The target was a RING-type domain-containing protein from Boletales fungi, possibly a single domain of a longer chain. Its binding site combined exposed strands and their adjoining loops with a helical, partly hydrophobic face and a charged patch.

Target sequence: MPRQSIKKVDAASKEPPICIICRDPIDGAAILAPCGHAFDLACITHLFQSSVRDDSLYPPRCCHRNIPFTKVRRYVSQALIADFRLKGREKKTMHRVYCSSPSCGRFLGALHQKSSRKVYDCPAPSCSTRTCGKCRTKYEGVGNHNCVIDAATQQVLDIAQASGWARCPGCSHLIEKIAGCNHMVCRCGTTFDYACK

Starting binder: PPPRIESASVTDDDGRRLRTRARILSDLPTRLVRVSTPELRVERPSSYDFEVIVRDGDGRRIYRFQQGFRPSGAEVRLIDLIPLSAR

Structure prediction before any mutation:
């Protein structure tokens, strides 16, 4: 039997697409990336799961083109849908609060610099930790949380001053200028002069 | 047991990992984690995602934050000082 005649069949008997990840023929639903490459459901699900755990893999891409989540959404668990959407919100959030549980670290939401009353409940199924949305510490009480970050903030300011670092007046992140112009533009949109730190 | 840095990483918005330096500053009323990038010359608007994992007797603490910079003709190092709770 000539092997090559099997490869070029008509549409009714077409050879199944090959998954770019595992190199196996795809039985059932094939997900096509914008570049034309095909993925079986298991491999593309794993790719999306990995993107939630590793920032270097987010967003999932093939041939340098993002793979739309809408192509995958109906084939994956509710848990993955929630986690992937949460990662998207995380990447869009300028100043972030993560779960204060030592073993968790899940993204909770935006920092609330002006309010000491924002307390995040961790949405992870096995985590019941509450985290202050202002100082990022574990909150175990039922009343108001008194943030103790002010003493630690003064230590940070003292070290930055002694080290000659600048602190963005908008978001408080620290920058050390190695060379070049004093005109600074933070990602948060604030501009400042390094010399006036 | 005293806290120790288990890992530290910085990822740029192209998904590349940068070499990261992290150290615990312990001779302070509140212990701090210092984390920094290498020297950066930013030719386009860029964002950097930081992750630092600290281990102590109570387990792992995971710190994630974002910092970014726009072109200004400067070479910079991005730094954070992260307070650890005293015990």

All structures and binding effects described here were predicted by computation, not measured in a laboratory. Each round made replacements in the binder and was compared with the reference, the best design up to then, beginning with the starting binder.

## Round 1

The binder was altered by Arg61→Met/Ile62→Lys/Gly68→Pro/Ser72→Tyr, and its predicted grip on the target loosened. No reliable complex emerged, and the reference stayed. Arg61 and Gly68 had formed backbone hydrogen bonds with target Pro102 and Arg187, respectively. Proline lacks an amide hydrogen and constrains the chain, so it may have disrupted the pairing at 68, though it was not tested alone.

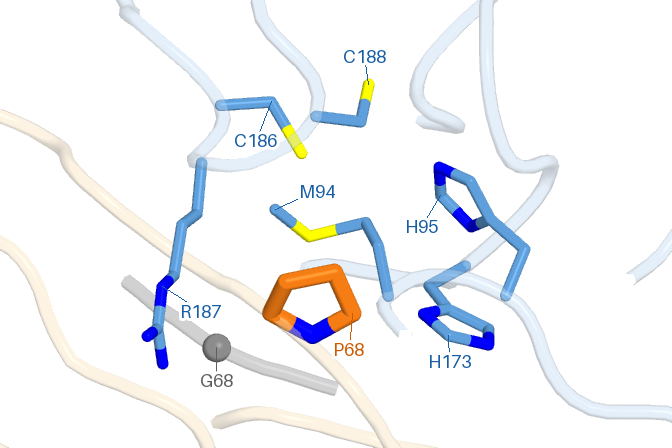
Gly68→Pro is shown near target Cys186 and Arg187, with the old residue gray, the new side chain orange and target residues blue. Throughout, dashed lines are the polar contacts of just the one model drawn; some don't hold up in repeat predictions, and the text doesn't count them.

## Round 2

The computed effect of Ala74→Gln/Asp80→Gln on binding was positive, and the variant became the reference. Ala74 had rested against target Lys177 and Gly180. Glutamine kept those contacts, reached target Cys181 and Met184, and hydrogen-bonded to the backbone of Cys181 and His183. Its long, neutral amide seemed well suited to this loop. Gln80 only grazed target His173, although its contribution could not be separated.

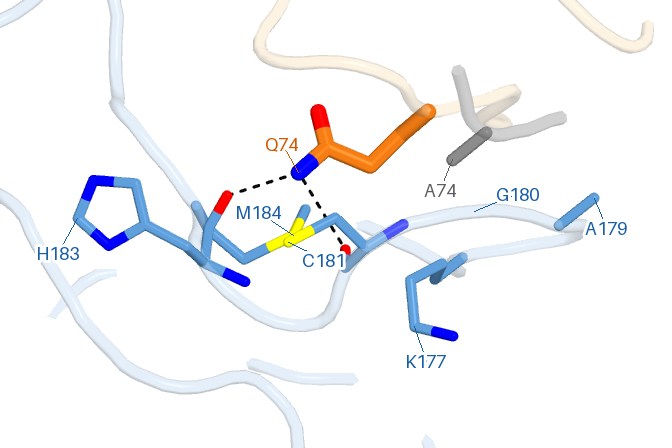
Ala74→Gln is shown with target Lys177, Cys181, His183 and Met184.

## Round 3

Our model estimated that Phe69→Tyr/Glu75→Arg left binding about the same, so the reference stood. In the binder's loop, Tyr69 kept phenylalanine's contact with target Ile175 but lost Met184. Arg75 preserved the backbone bonds to target Ile178 and Ala179, which may explain why reversing the charge was tolerated.

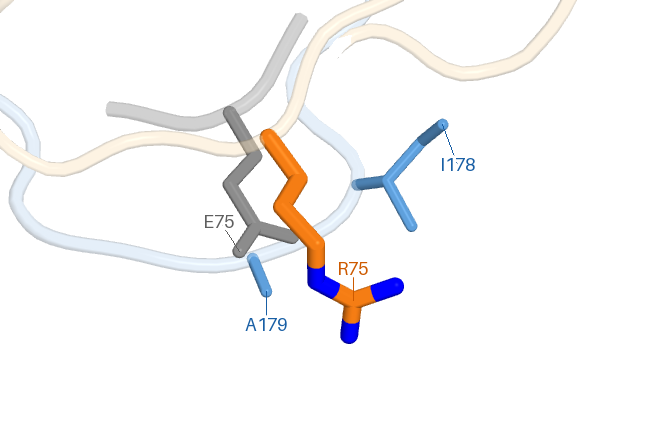
Glu75→Arg is shown beside target Ile178 and Ala179.

## Round 4

The Arg17→Lys/Arg70→Leu/Gln74→Glu/Val76→Ala variant's predicted affinity decreased sharply, and it was dropped. Lys17 lost arginine's salt bridge to target Asp54 and hydrogen bond to Ser56. Glu74 lost the bonds to the target backbone, plausibly because a carboxylate cannot donate hydrogen bonds as an amide can. The smaller Ala76 scarcely reached target Ile175. Leu70 added contact with target Arg187, evidently without making up for these losses.

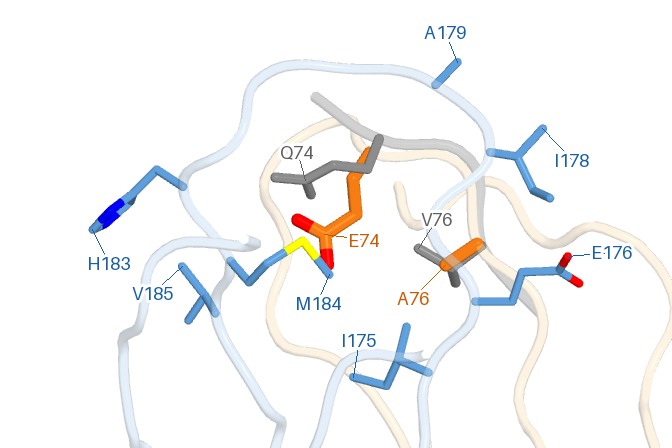
Gln74→Glu and Val76→Ala are shown with target Ile175, His183 and Met184.

## Round 5

With Leu32→Tyr/Arg70→Gln, modelled engagement likely intensified, and this became the reference. Leu32 had contacted Val156 on the target helix. Tyrosine spread across Gln155, Val156 and Ile159 and hydrogen-bonded to the backbone of Ala152, its ring and hydroxyl matching a partly polar surface. Gln70 kept the backbone bond to target Val185 and removed a positive charge near target Arg187, which may also have helped.

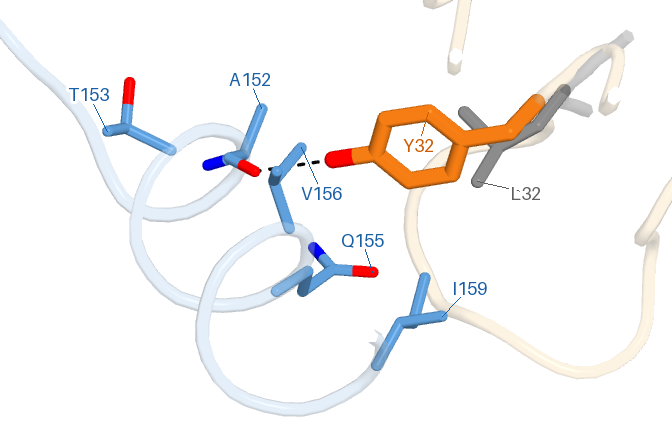
Leu32→Tyr is shown against target Ala152, Gln155, Val156 and Ile159.

## Round 6

The binder received Asp49→Asn/Arg77→Gln, and its predicted grip loosened greatly. The complex could not be placed with confidence, and the reference was kept. Asp49 had formed salt bridges with target Lys91 and Arg96, and Arg77 with target Glu176. Neutral amides cannot reproduce that charge pairing, suggesting that at least one of these charges mattered.

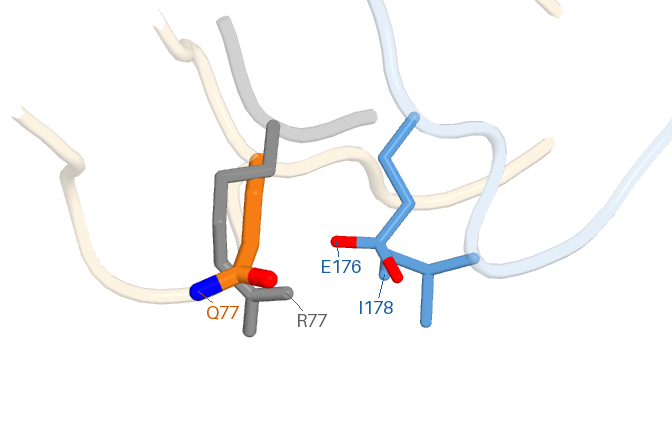
Arg77→Gln is shown by target Glu176 and Ile178, with the variant laid onto the reference pose.

## Round 7

The computed effect of Gln67→Val/Gln70→Glu was strongly negative, leaving the reference in place. Val67 still lay against target His173 but could not make glutamine's hydrogen bond to the backbone of target Leu174. Glu70 gained a salt bridge with target Arg187, while binder Gln74 and Ile79 lost contact with target Lys177 and Ile175, respectively. An attractive new charge pair was not enough to carry the variant.

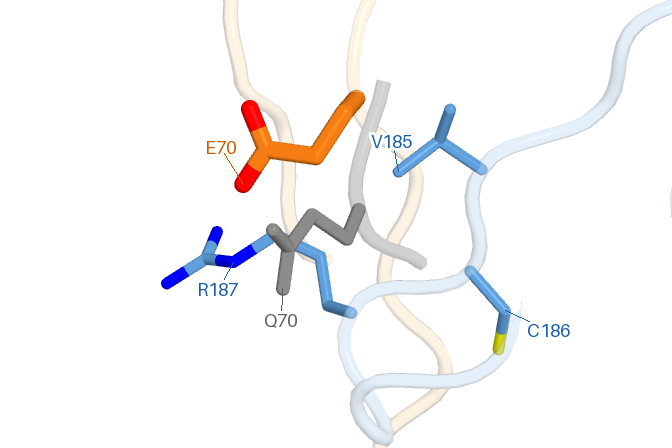
Gln70→Glu is shown with target Val185, Cys186 and Arg187.

## Round 8

Our model estimated that Gln67→Glu/Glu75→Lys/Val76→Thr/Leu81→His greatly diminished binding. It yielded no dependable complex and was discarded. Leu81 had nestled among target Val156, Ile159, Trp165 and Leu174, and Val76 against target Ile175, so polar replacements probably suited these surfaces poorly. Glu67 also gave up the amide that had bonded to the backbone of target Leu174.

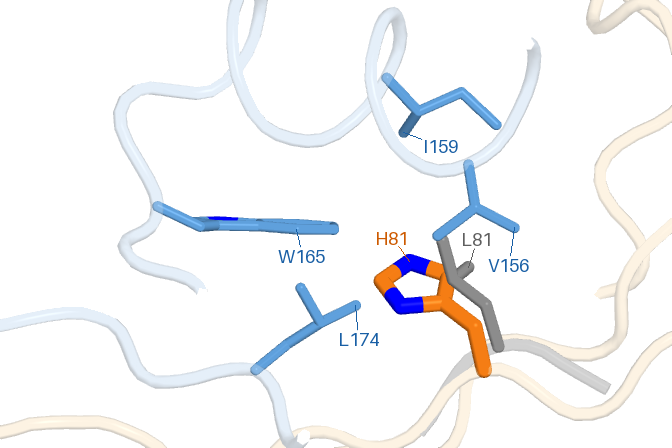
Leu81→His is shown among target Val156, Ile159, Trp165 and Leu174, with the variant laid onto the reference pose.

## Round 9

Predicted affinity decreased for Ser46→Ala/Arg60→Met/Phe65→Leu/Gln66→Leu, and the reference held. Leu66 contacted target Met94 where glutamine had contacted Arg96. Met60 and Leu65 lost faint contacts around target Pro102 and Tyr98, respectively, while position 46 remained peripheral. These modest shifts did not identify a cause.

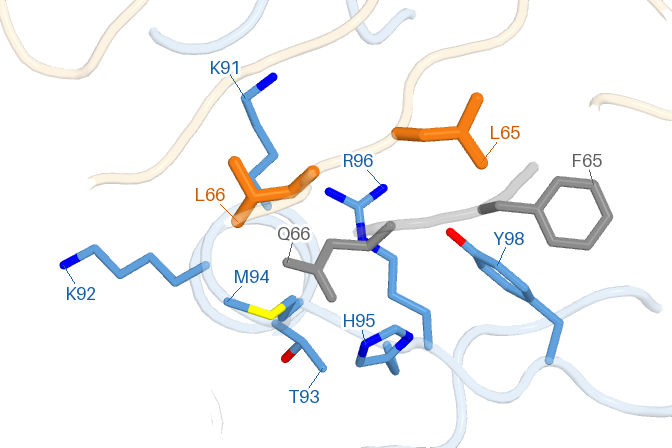
Gln66→Leu and Phe65→Leu are shown near target Met94, Arg96 and Tyr98.

## Round 10

With Tyr32→Ile/Gln74→Trp, modelled engagement likely faded a great deal, and neither replacement was kept. Ile32 retained only target Gln155, losing the hydrogen bond and the hydrophobic contacts along the helix. Trp74 still bonded to the backbone of target Cys181 but no longer to His183. Binder Leu78 and Ile79 also left target Ile175, hinting that the bulky ring had displaced their strand.

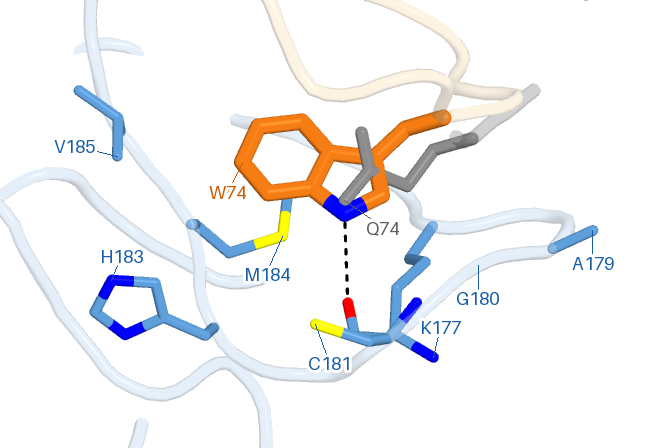
Gln74→Trp is shown with target Gly180, Cys181, His183, Met184 and Val185.

## Round 11

The binder was altered by Glu75→Gln/Leu81→Phe, which loosened its predicted grip, so the reference remained. Gln75 kept its backbone bonds, with its packing shifted from target Ile178 to Ala179. Phe81 contacted the same hydrophobic residues as leucine, while binder Tyr32 lost target Ile159. The larger ring may have crowded a patch that leucine already filled.

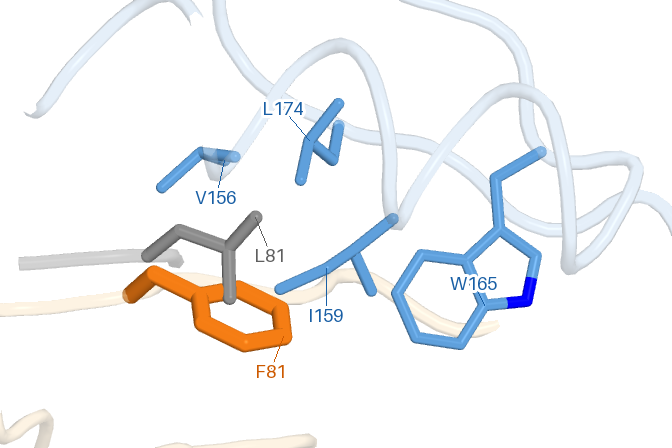
Leu81→Phe is shown among target Val156, Ile159, Trp165 and Leu174.

## Round 12

The computed effect of Tyr32→His/Glu75→Arg was negative, and the variant was set aside. Arg75 kept glutamate's contacts, as it had in round 3, so histidine was the likelier cause. Like isoleucine before it, His32 contacted only target Gln155. Its smaller ring apparently could not both cover the helix and reach the backbone of target Ala152.

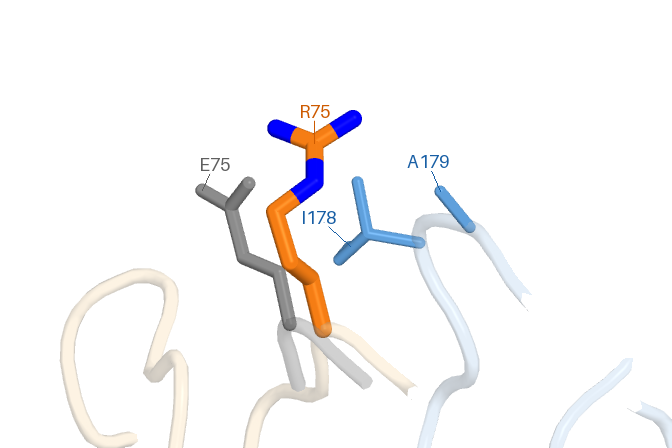
Glu75→Arg is shown next to target Ile178 and Ala179.

## Round 13

Our model estimated that Ser72→Pro/Glu75→Gln diminished binding, and the reference was unchanged. Position 72 sat at the edge of the interface before and after, and Gln75 again traded packing with target Ile178 for Ala179. Nearby, binder Gly73 lost its backbone bond to target Cys181, and Gln74 lost packing with Lys177 and Cys181. Proline may have reshaped the loop, although Gln75 had also been present in round 11.

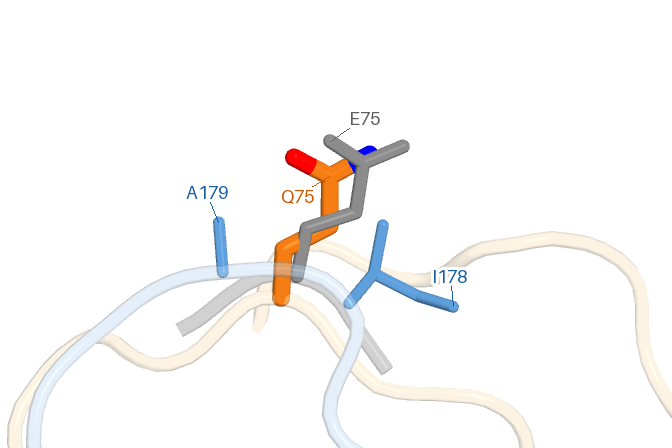
Glu75→Gln is shown beside target Ile178 and Ala179.

## Round 14

The Gln67→Ile/Ser72→Asp variant's predicted affinity decreased, and it was not carried forward. Asp72 only brushed the target, much as serine had. Ile67 stayed against target His173 but lost the hydrogen bond to Leu174, repeating the pattern seen with valine and supporting a role for the amide.

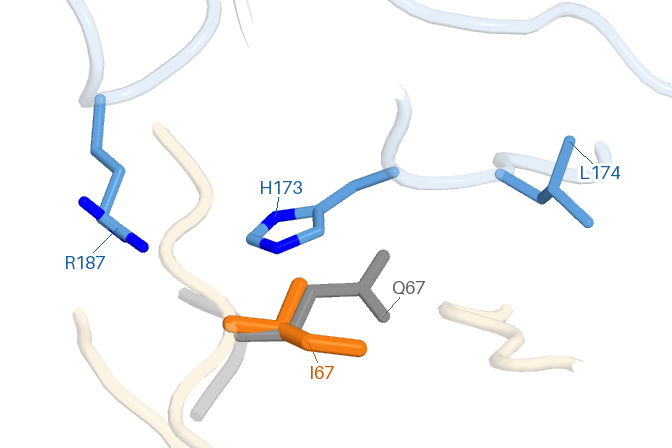
Gln67→Ile is shown with target His173, Leu174 and Arg187.

## Round 15

With Val42→Leu/Phe69→Tyr/Gln70→Val/Glu75→Arg, modelled engagement likely intensified, and the variant became the reference. Tyr69 kept target Ile175 and Met184 and extended to Val185, Cys186 and Phe192. Val70 preserved the backbone bond to target Val185, Arg75 added packing with target Ala179, and Leu42 stayed clear of the target.

Tyr69 and Arg75 had brought no predicted gain in round 3, so context appeared to matter. Valine favors an extended backbone and may have helped seat the neighboring ring, but no variant isolated this.

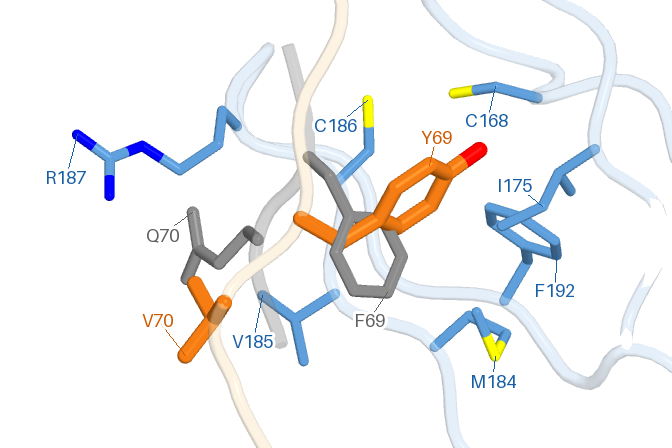
Phe69→Tyr and Gln70→Val are shown with target Ile175, Met184, Val185, Cys186 and Phe192.

## Round 16

The binder received Gly15→Gln/Leu42→Tyr/Tyr69→Ile/Gln74→Tyr, and its predicted grip loosened drastically. No trustworthy complex was found, and the reference stood. Positions 15 and 42 had made little or no target contact. The likelier causes were removing the ring at 69 from its broad hydrophobic seat and replacing the amide that had bonded to target Cys181 and His183.

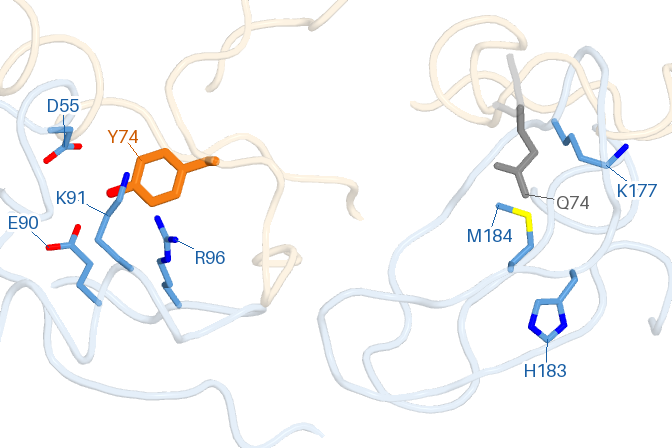
Gln74→Tyr is shown with target residues including Lys177, His183 and Met184, with the variant laid onto the reference pose.

## Round 17

The computed effect of Phe65→Tyr/Val70→Leu was negative, so the reference was retained. Position 65 touched the target only lightly with either ring. Leu70 kept its bond to target Val185 and added Arg187, while binder Tyr32 and Pro83 lost target Ala152 and Ile149, respectively. The local contacts did not explain the decline.

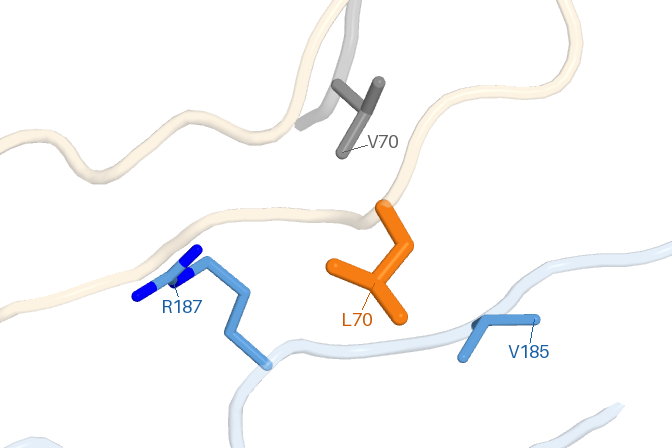
Val70→Leu is shown with target Val185 and Arg187.

## Round 18

Our model estimated that Ser47→Asp/Arg64→Tyr severely diminished binding. The variant lacked a convincing bound arrangement and was dropped. Ser47 had only skimmed target Arg187, whereas Arg64 had lain against target Tyr98. A rigid ring may have fitted there less well than flexible arginine, though the new charge at 47 could also have been responsible.

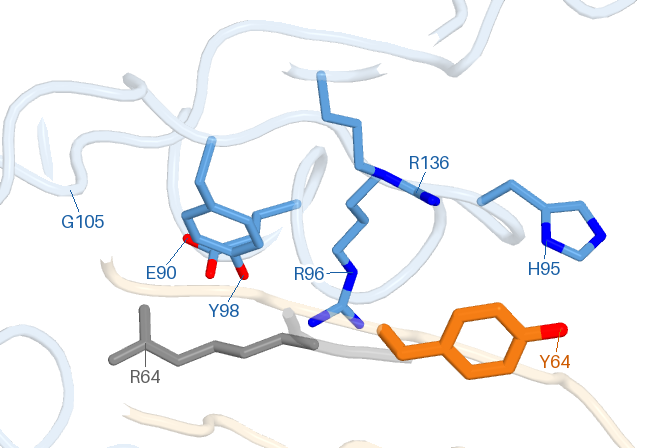
Arg64→Tyr is shown near target Arg96, Tyr98 and Gly105.

## The final design

The round 15 design was the best overall, with a confidently modelled interface and much better predicted binding than the start. It carried Leu32→Tyr/Val42→Leu/Phe69→Tyr/Arg70→Val/Ala74→Gln/Glu75→Arg/Asp80→Gln.

Final binder: PPPRIESASVTDDDGRRLRTRARILSDLPTRYVRVSTPELRLERPSSYDFEVIVRDGDGRRIYRFQQGYVPSGQRVRLIQLIPLSAR

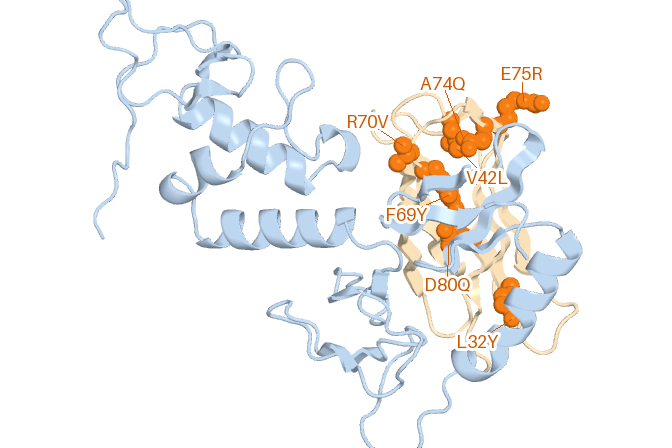
The final complex is shown with the target pale blue, the binder pale orange and side chains that differ from the start as orange spheres.

## What the predictions favored

The predictions favored a binder whose backbone paired with the target's exposed strands: positions 75, 77 and 79 along target Leu174 to Ala179, and positions 68 and 70 along target Val185 to Arg187. Glutamines at 67 and 74 added side-chain bonds to the target backbone. Tyr32 covered the helix, while an aromatic ring at 69, best as tyrosine beside Val70, lay against target Ile175, Met184 and Phe192. Aliphatic residues suited the remaining hydrophobic surface, with Val76 and Leu78 on target Ile175, and Ile79 and Leu81 on target Trp165 and Leu174. Asp49 and Arg77 supplied complementary charges, and Arg64 met target Tyr98.

Because replacements were always tested in groups, individual preferences remained inferences. The predictions argued against replacing either anchoring glutamine, shrinking Tyr32, neutralizing the salt bridges, putting proline at 68 or 72, and making position 76 smaller or polar or position 81 bulkier or polar. Extra contact with target Arg187 from position 70 never accompanied a predicted improvement.